# Substitutions in a minibinder against a DUF2493 protein

The target is a DUF2493 domain-containing protein from Pseudomonadota, possibly one domain of a longer chain. The site combines a helix edge with both terminal segments.

Target sequence: MPVRIIVCGGRDYADRARVFEVLDKVHALRVIAEVIQGDAPGADSLAKEWAKARGIKHTDCPADLKSLGRRAGPVRNRYMLTLKPDGVVAFSGGRGTLDMCRAAQEAGVPVYRP

Starting 84-residue minibinder: MLSEDEEDERIIKIAEEALSALQLAVFVLKGVEETLEVLRATGDPRLIEIAEVLLKEVRKQIRKGMEKAREAERRLERVKRRRQ

The predicted pose of the binder on its target:
Amino acid sequence: MPVRIIVCGGRDYADRARVFEVLDKVHALRVIAEVIQGDAPGADSLAKEWAKARGIKHTDCPADLKSLGRRAGPVRNRYMLTLKPDGVVAFSGGRGTLDMCRAAQEAGVPVYRP
Amino acid sequence: MLSEDEEDERIIKIAEEALSALQLAVFVLKGVEETLEVLRATGDPRLIEIAEVLLKEVRKQIRKGMEKAREAERRLERVKRRRQ
């Protein structure tokens, strides 16, 4: 029963070993078929690296800063939820990560903060 | 011997670890729900009744776990902000 997960976290999150450890653990518990992330530096990039290293599909959802300005992040986060993810894995981060977690909770999508 | 600030930080960390474990448990329960749906879909009369009883309880625990995790998260964030 493969799952699709959103991975988020800080743009300055740099602990690659932790990202790989956590995603390997989640993958062992529920097979991950797809990693959805916002294509930002930090946690997003590390999750994409993990997906590539494990041969798992990744989907990039960048924020449209040019068109939407400050709303770009929140709009992108809600777009990711329209992809019907099974969960969110949220590494340490700031207000953008908090918005992702809040949006997921409102949508009834479980959030795991390792 | 820890100072009051160091003891508070230790308690907050323990609470964060417990919350993280609850969140992971909910994620695992969603997998159990999916397995039970597959079991029900087999159409075997002996297994359908078992699957339905278990699904009712698993779904209840998922809903409660998500609700309590969200509540605990909000309370923990308030505690952390007041310590800054």

Binder helix 1 lies against target Val26, Leu29, Arg30 and the stretch from Pro110 to Arg113, while helix 2 reaches target Gln105. The structures are modeled, so read every binding effect as a prediction rather than a measurement. Each variant is built on the best design so far, the template.

## p.Ser20Ala/p.Gly31Ala

Binder Ser20 hydrogen-bonds to the backbone of target Arg113, and Gly31 grazes target Arg30. With both alanines installed, the design is predicted to be a far inferior binder. No reliable pose emerges. The missing hydroxyl or crowding at position 31 could be responsible, and the starting design remains the template.

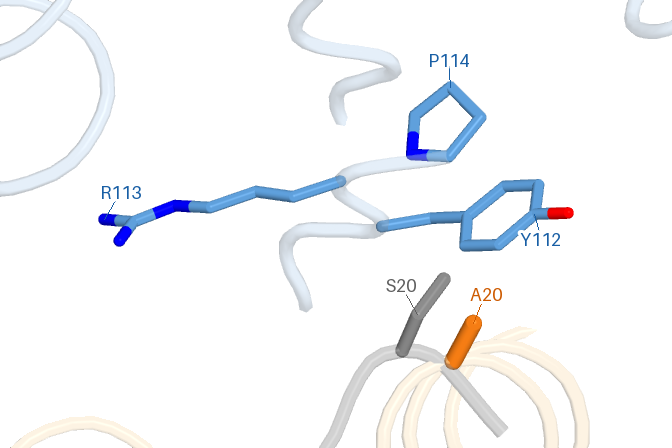
p.Ser20Ala, with the old side chain gray, the new one orange, and target Tyr112, Arg113 and Pro114 blue. Dashes in these pictures mark polar contacts in a single prediction; the description keeps to bonds found in a majority of the models.

## p.Leu24Phe/p.Val38Glu

Binder Leu24 rests against target Leu29 and Tyr112, while Val38 just brushes target Met1. Should these substitutions be made, predicted recognition continues essentially unaltered, so the template stays. Phe24 keeps both partners and adds target Lys25, and Glu38 remains peripheral. Binder Phe27 trades target Arg30 for Gly87 and Val89, and binder Lys30 leaves target Pro110, so gains and losses may cancel.

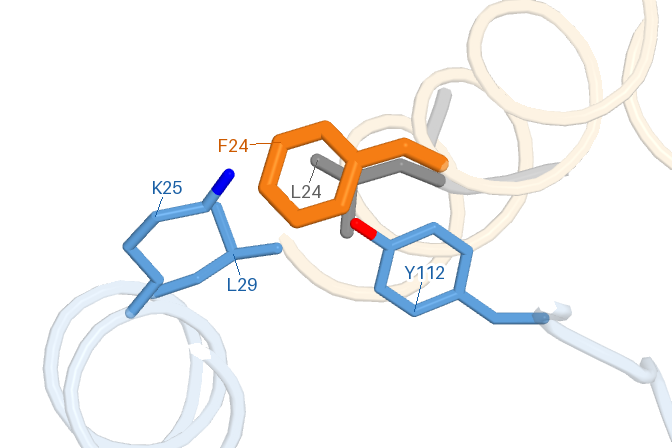
p.Leu24Phe with target Lys25, Leu29 and Tyr112.

## p.Gln23Asp/p.Thr35Phe

Binder Gln23 lies on target Val111 and Tyr112 and hydrogen-bonds to the Arg113 backbone; binder Thr35 has no steady partner. Predicted binding goes down with this pair. Asp23 keeps those contacts and adds a salt bridge to Arg113, while Phe35 hardly reaches target Met1. However, helix 2 loses its packing against target Gly108 and Pro110 and its hydrogen bond to Gln105, which may outweigh the new charge pair.

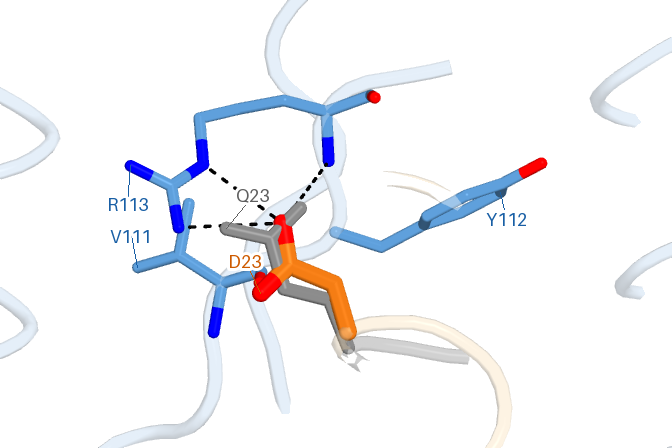
p.Gln23Asp with target Val111, Tyr112 and Arg113.

## p.Arg70Ile/p.Glu73Asp

On helix 2, Arg70 leans on target Gln105, and Glu73 hydrogen-bonds to that residue and forms a salt bridge with target Arg113. Against the template, this variant is predicted to bind tighter, and it becomes the new template. Neither new residue holds a steady contact. Binder Glu57 gains target Leu29, while binder Met66 loses target Gly108 and Pro110. These contacts do not explain the gain.

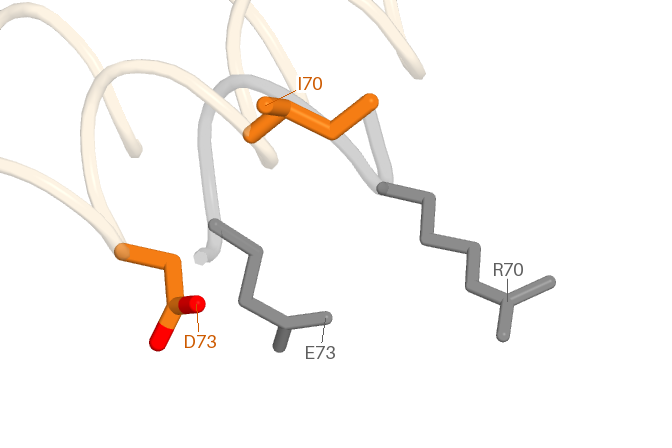
p.Arg70Ile/p.Glu73Asp, with the old binder laid onto the new pose and no target residue near enough to draw.

## p.Phe27Glu/p.Lys30Glu

Binder Phe27 nestles against target Val26 and Arg30, its backbone hydrogen-bonding to the latter, and binder Lys30 touches target Pro110. With two glutamates installed, expect a far inferior binder. The model finds no convincing placement. Putting charge where an aromatic ring covered nonpolar surface is probably costly, though position 30 may contribute.

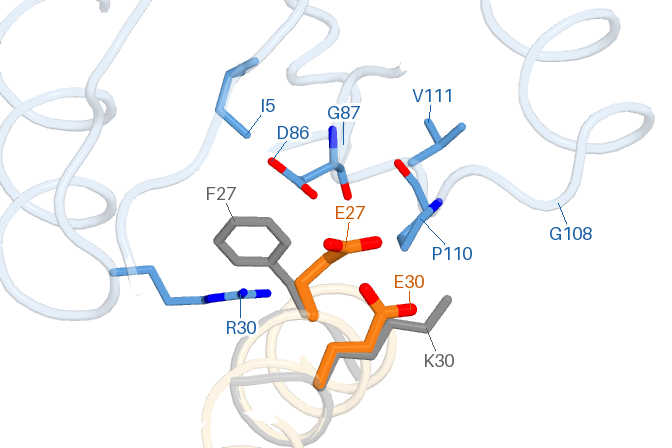
p.Phe27Glu/p.Lys30Glu laid onto the earlier pose, near target Ile5, Arg30, Asp86 and Pro110.

## p.Leu24Met/p.Phe27His

Binder Leu24 and Phe27, a helical turn apart, together cover target Val26, Leu29, Arg30 and Tyr112. Should both be replaced, predicted recognition deteriorates sharply. No dependable pose remains. Methionine is more flexible than leucine, and histidine smaller and more polar than phenylalanine, so the hydrophobic patch plausibly loses its fit.

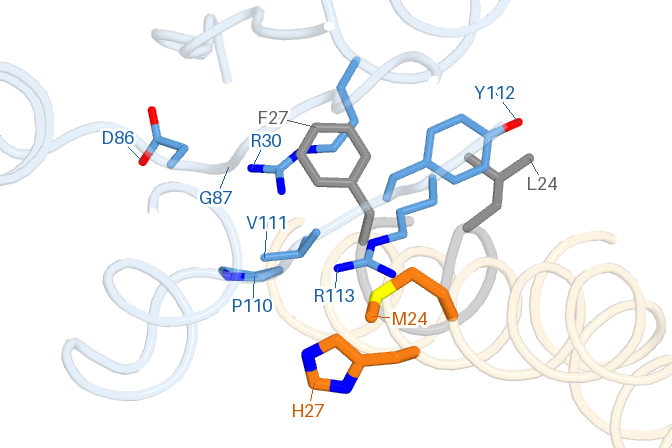
p.Leu24Met/p.Phe27His laid onto the earlier pose, near target Arg30, Pro110 and Tyr112.

## p.Ser20Glu/p.Gly31Trp

Binder Ser20 bonds to the target Arg113 backbone, and Gly31 sits just within reach of target Arg30. Modeled binding goes down steeply here. Glu20 finds target Arg18, Tyr112 and Pro114, while Trp31 meets target Val3, Ile5, Arg30 and the Asp86 backbone. But the pose shifts, and binder Gln23 loses its hold on target Val111 through Arg113. The larger side chains seem to gain their contacts by displacing the helix.

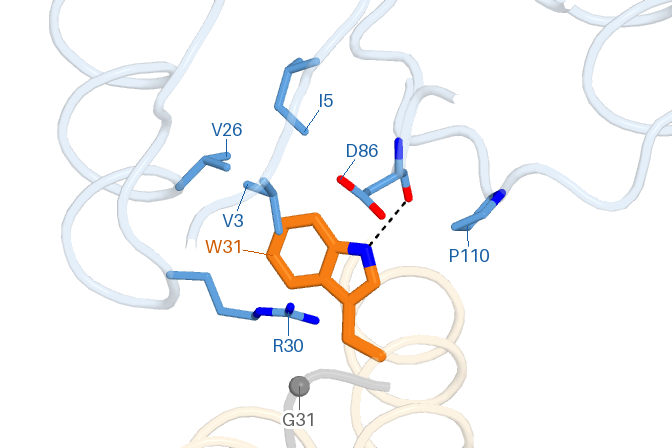
p.Gly31Trp with target Val3, Ile5, Arg30 and Asp86.

## p.Leu24Glu/p.Gly31Tyr

Binder Leu24 covers target Leu29 and Tyr112, and Gly31 skims target Arg30. Compared with the template, this variant is predicted to bind far more weakly. Its placement is uncertain. A carboxylate suits that nonpolar patch poorly, and tyrosine may need room that glycine does not.

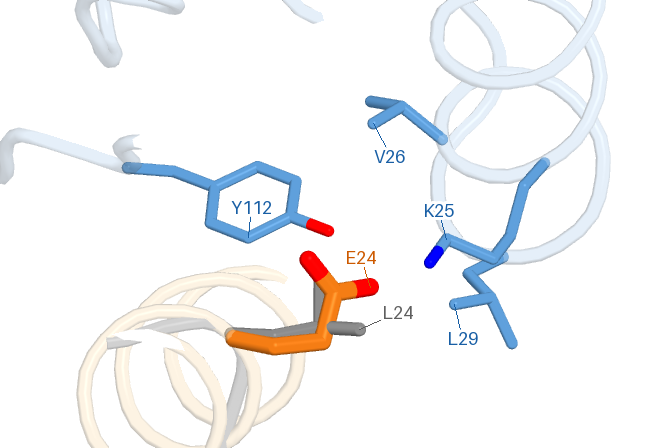
p.Leu24Glu laid onto the earlier pose, near target Lys25, Val26, Leu29 and Tyr112.

## p.Leu24Ala/p.Phe27Leu

Binder Leu24 contacts target Leu29 and Tyr112, and Phe27 contacts target Val26 and Arg30. With these smaller residues installed, the modeled binder is much inferior. It docks differently, with Ala24 unpartnered and Leu27 against target Thr59. Staying hydrophobic is apparently insufficient without the volume to fill the site.

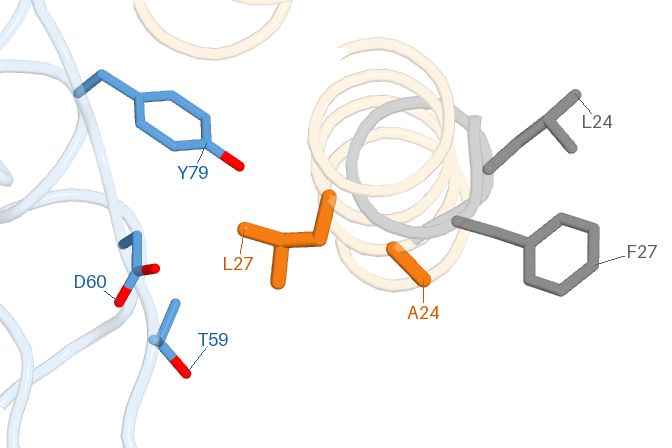
p.Leu24Ala/p.Phe27Leu, with the old binder laid onto the new pose, near target Thr59, Asp60 and Tyr79.

## p.Phe27His/p.Lys30Tyr

Binder Phe27 sits on target Val26 and Arg30, and binder Lys30 on target Pro110. Should this pair be substituted, recognition is expected to deteriorate severely. There is no trustworthy pose to inspect. Both His27 variants fare badly, suggesting that a polar ring cannot replace phenylalanine, although neither isolates it.

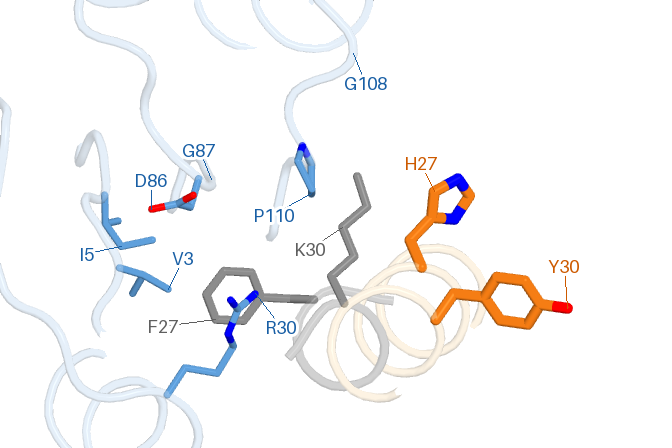
p.Phe27His/p.Lys30Tyr laid onto the earlier pose, near target Ile5, Arg30, Gly108 and Pro110.

## p.Phe27Val/p.Glu57Lys

Binder Phe27 engages target Val26 and Arg30, while Glu57 on helix 2 touches target Leu29. Computed binding falls a long way. The binder adopts another pose, where neither new residue has a lasting contact. Valine is probably too short to replace the ring, but the charge reversal could also matter.

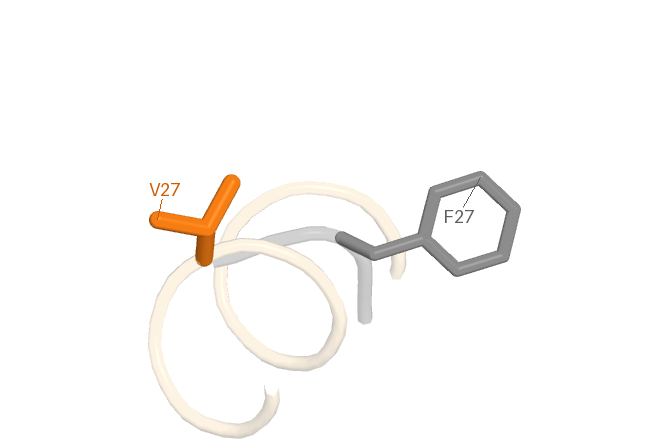
p.Phe27Val, with the old binder laid onto the new pose and no target residue near enough to draw.

## p.Lys30Arg/p.Thr42Ser

Binder Lys30 rests on target Pro110, and binder Thr42 makes no steady contact. This variant is predicted to bind tighter than the template, and both substitutions carry forward. Binder Arg30 hydrogen-bonds to the target Gly108 backbone, while Ser42 stays unengaged. Binder Met66 regains target Gly108 and Pro110, Gln23 adds packing against target Arg113, and Glu57 leaves target Leu29. Arginine's long reach and hydrogen-bond donors offer a plausible explanation, though Ser42 cannot be excluded.

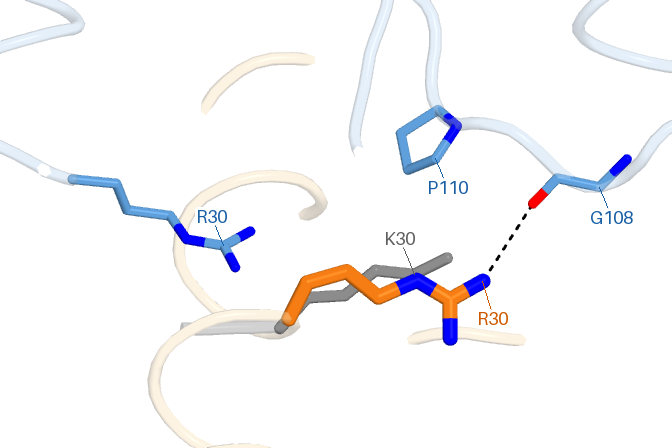
Binder p.Lys30Arg with target Arg30, Gly108 and Pro110.

## p.Glu34Met/p.Met66Ile

Binder Glu34 touches target Met1 and forms a salt bridge with target Arg30; Met66 covers target Gly108 and Pro110. With these substitutions installed, the prediction is a far inferior binder. Met34 retains the packing but cannot pair charges, and Ile66 loses steady contact. Both losses probably count.

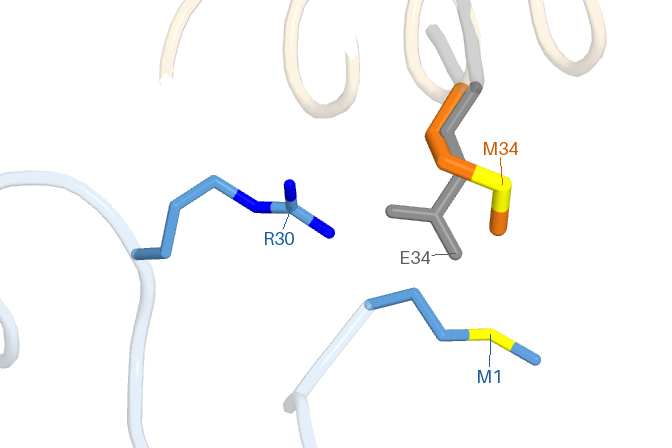
p.Glu34Met with target Met1 and Arg30.

## p.Met66Ile/p.Arg81Tyr

Binder Met66 lies across target Gly108 and Pro110, whereas binder Arg81 has no regular partner. Should both change, predicted recognition deteriorates. Neither new residue engages the target, and Glu34 slips off target Met1. Branched isoleucine may lack methionine's reach. The drop is milder than the previous one, hinting that replacing Glu34 carries its own cost.

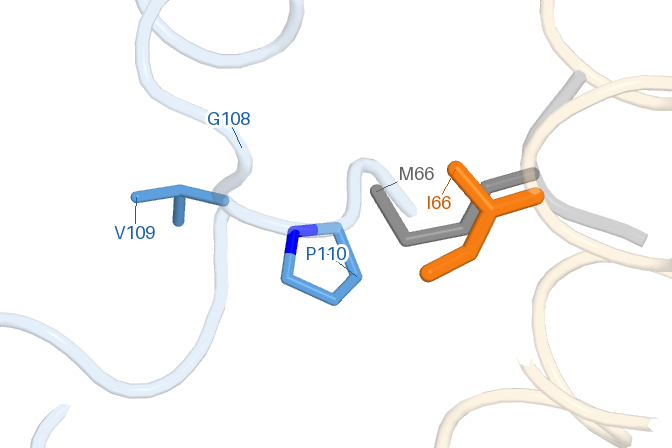
p.Met66Ile with target Gly108, Val109 and Pro110.

## p.Glu34Asp/p.Asp73Ala

Binder Glu34 contacts target Met1 and Arg30, and in this template Asp73 forms a salt bridge with target Arg113. Predicted binding goes down heavily. Asp34 keeps its bridge to target Arg30 but loses Met1, and Ala73 has no stable contact. Either the shorter acid or the missing bridge to Arg113 could account for it.

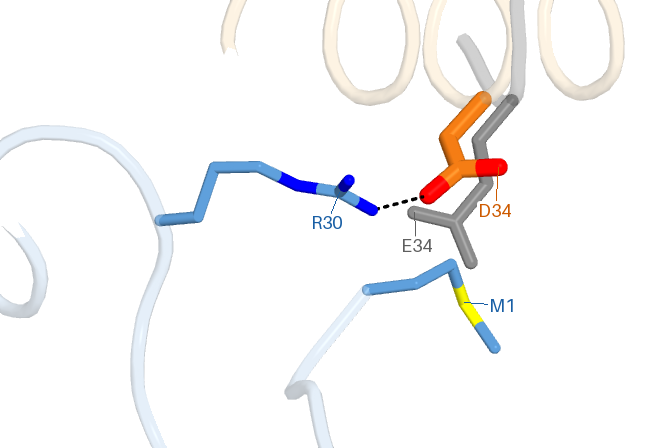
p.Glu34Asp with target Met1 and Arg30.

## p.Gln23Glu/p.Glu77Ile

Binder Gln23 runs along target Val111 through Arg113, while Glu77 touches target Leu98 and pairs with Arg102. Variant and template are predicted to bind about the same, so the template stands. Glu23 keeps the backbone hydrogen bond and adds a salt bridge to target Arg113, while Ile77 only grazes target Arg102. One bridge may simply offset the other.

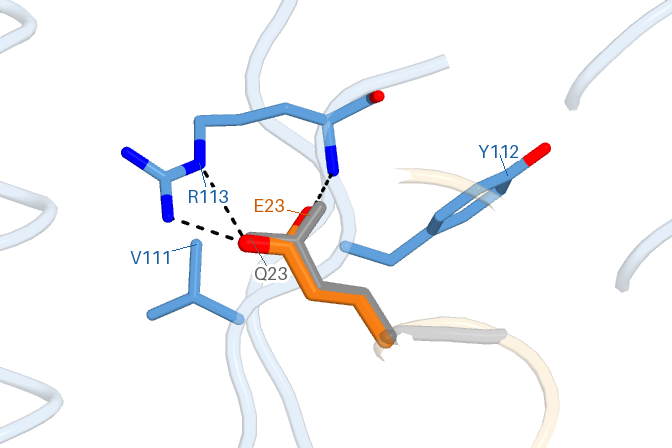
p.Gln23Glu with target Val111, Tyr112 and Arg113.

## p.Ile48Val/p.Glu77Tyr

Binder Ile48 has no steady target contact, and Glu77 meets target Leu98 and Arg102. With this pair installed, the design is predicted to be a superior binder and becomes the template. Tyr77 lies on Leu98 without the salt bridge, Val48 stays unengaged, and Gln23 gains a hydrogen bond to the target Val111 backbone. An aromatic ring may suit that leucine better than an acid does, though Val48 could act indirectly.

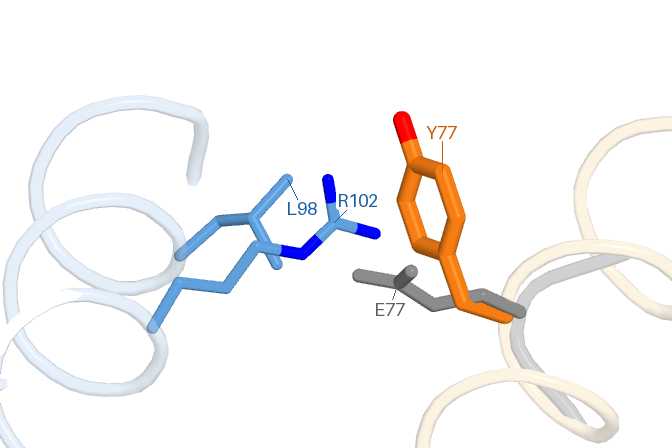
p.Glu77Tyr with target Leu98 and Arg102.

## p.Ser20Leu/p.Met66Arg

Binder Ser20 hydrogen-bonds to the target Arg113 backbone, and Met66 covers target Gly108 and Pro110. Should these substitutions be made, modeled recognition deteriorates greatly. No credible pose is found. Leucine has no hydroxyl, and arginine brings charge to a nonpolar contact, so either could be at fault.

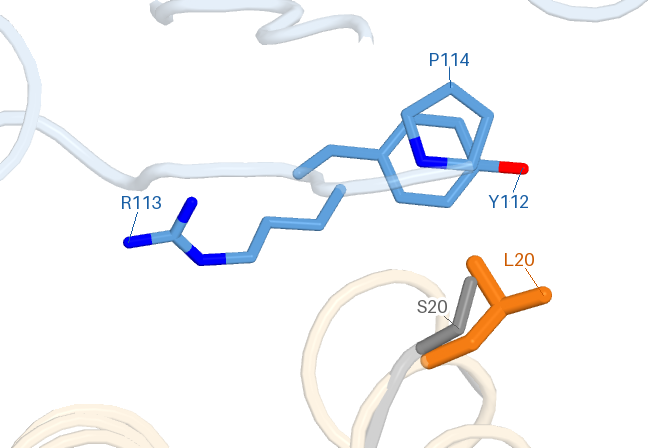
p.Ser20Leu laid onto the earlier pose, near target Tyr112, Arg113 and Pro114.

## The resulting design

The best design carries p.Lys30Arg/p.Thr42Ser/p.Ile48Val/p.Arg70Ile/p.Glu73Asp/p.Glu77Tyr and is predicted to bind far better than the start, with a confidently modeled interface.

Final sequence: MLSEDEEDERIIKIAEEALSALQLAVFVLRGVEETLEVLRASGDPRLVEIAEVLLKEVRKQIRKGMEKAIEADRRLYRVKRRRQ

In this model, binder Ile70 and Asp73 both contact target Gln105, and Asp73 pairs with target Arg113. Binder Arg30 no longer shows a steady bond to target Gly108, so treat that contact cautiously.

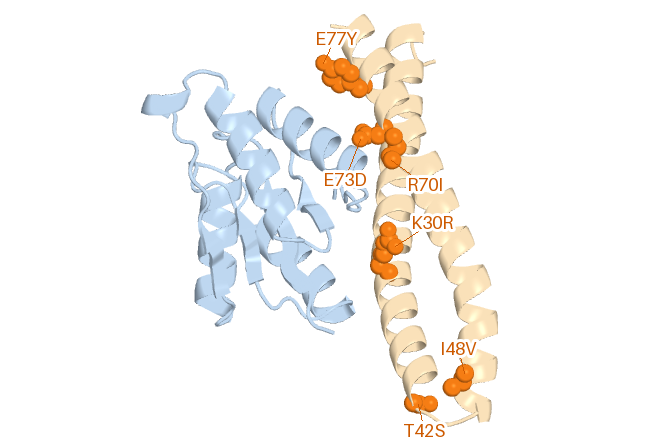
The final complex, with the target pale blue, the binder pale orange, and side chains that differ from the start as orange spheres.

## What this target wants

The predictions favor a bulky hydrophobic center on binder helix 1: Phe27 against target Ile5, Val26 and Arg30, with Leu24 (or perhaps phenylalanine) and Val28 against target Leu29. Beside it, they favor Ser20 and Gln23 (or perhaps glutamate) bonding to the target's C-terminal backbone, glycine at 31, and Glu34, long enough to reach both target Met1 and Arg30. Arginine at binder position 30 accompanies a predicted gain.

On helix 2, the favored set is flexible Met66 over target Gly108 and Pro110, Ile70 by target Gln105, acidic Asp73 near target Arg113, and aromatic Tyr77 on target Leu98.

Because substitutions come in pairs, these individual preferences are inferences. The predictions argue against small or charged residues at binder positions 24 and 27, histidine at 27, replacing Ser20 or Met66, enlarging Gly31, and adding contacts that pull the helices out of place.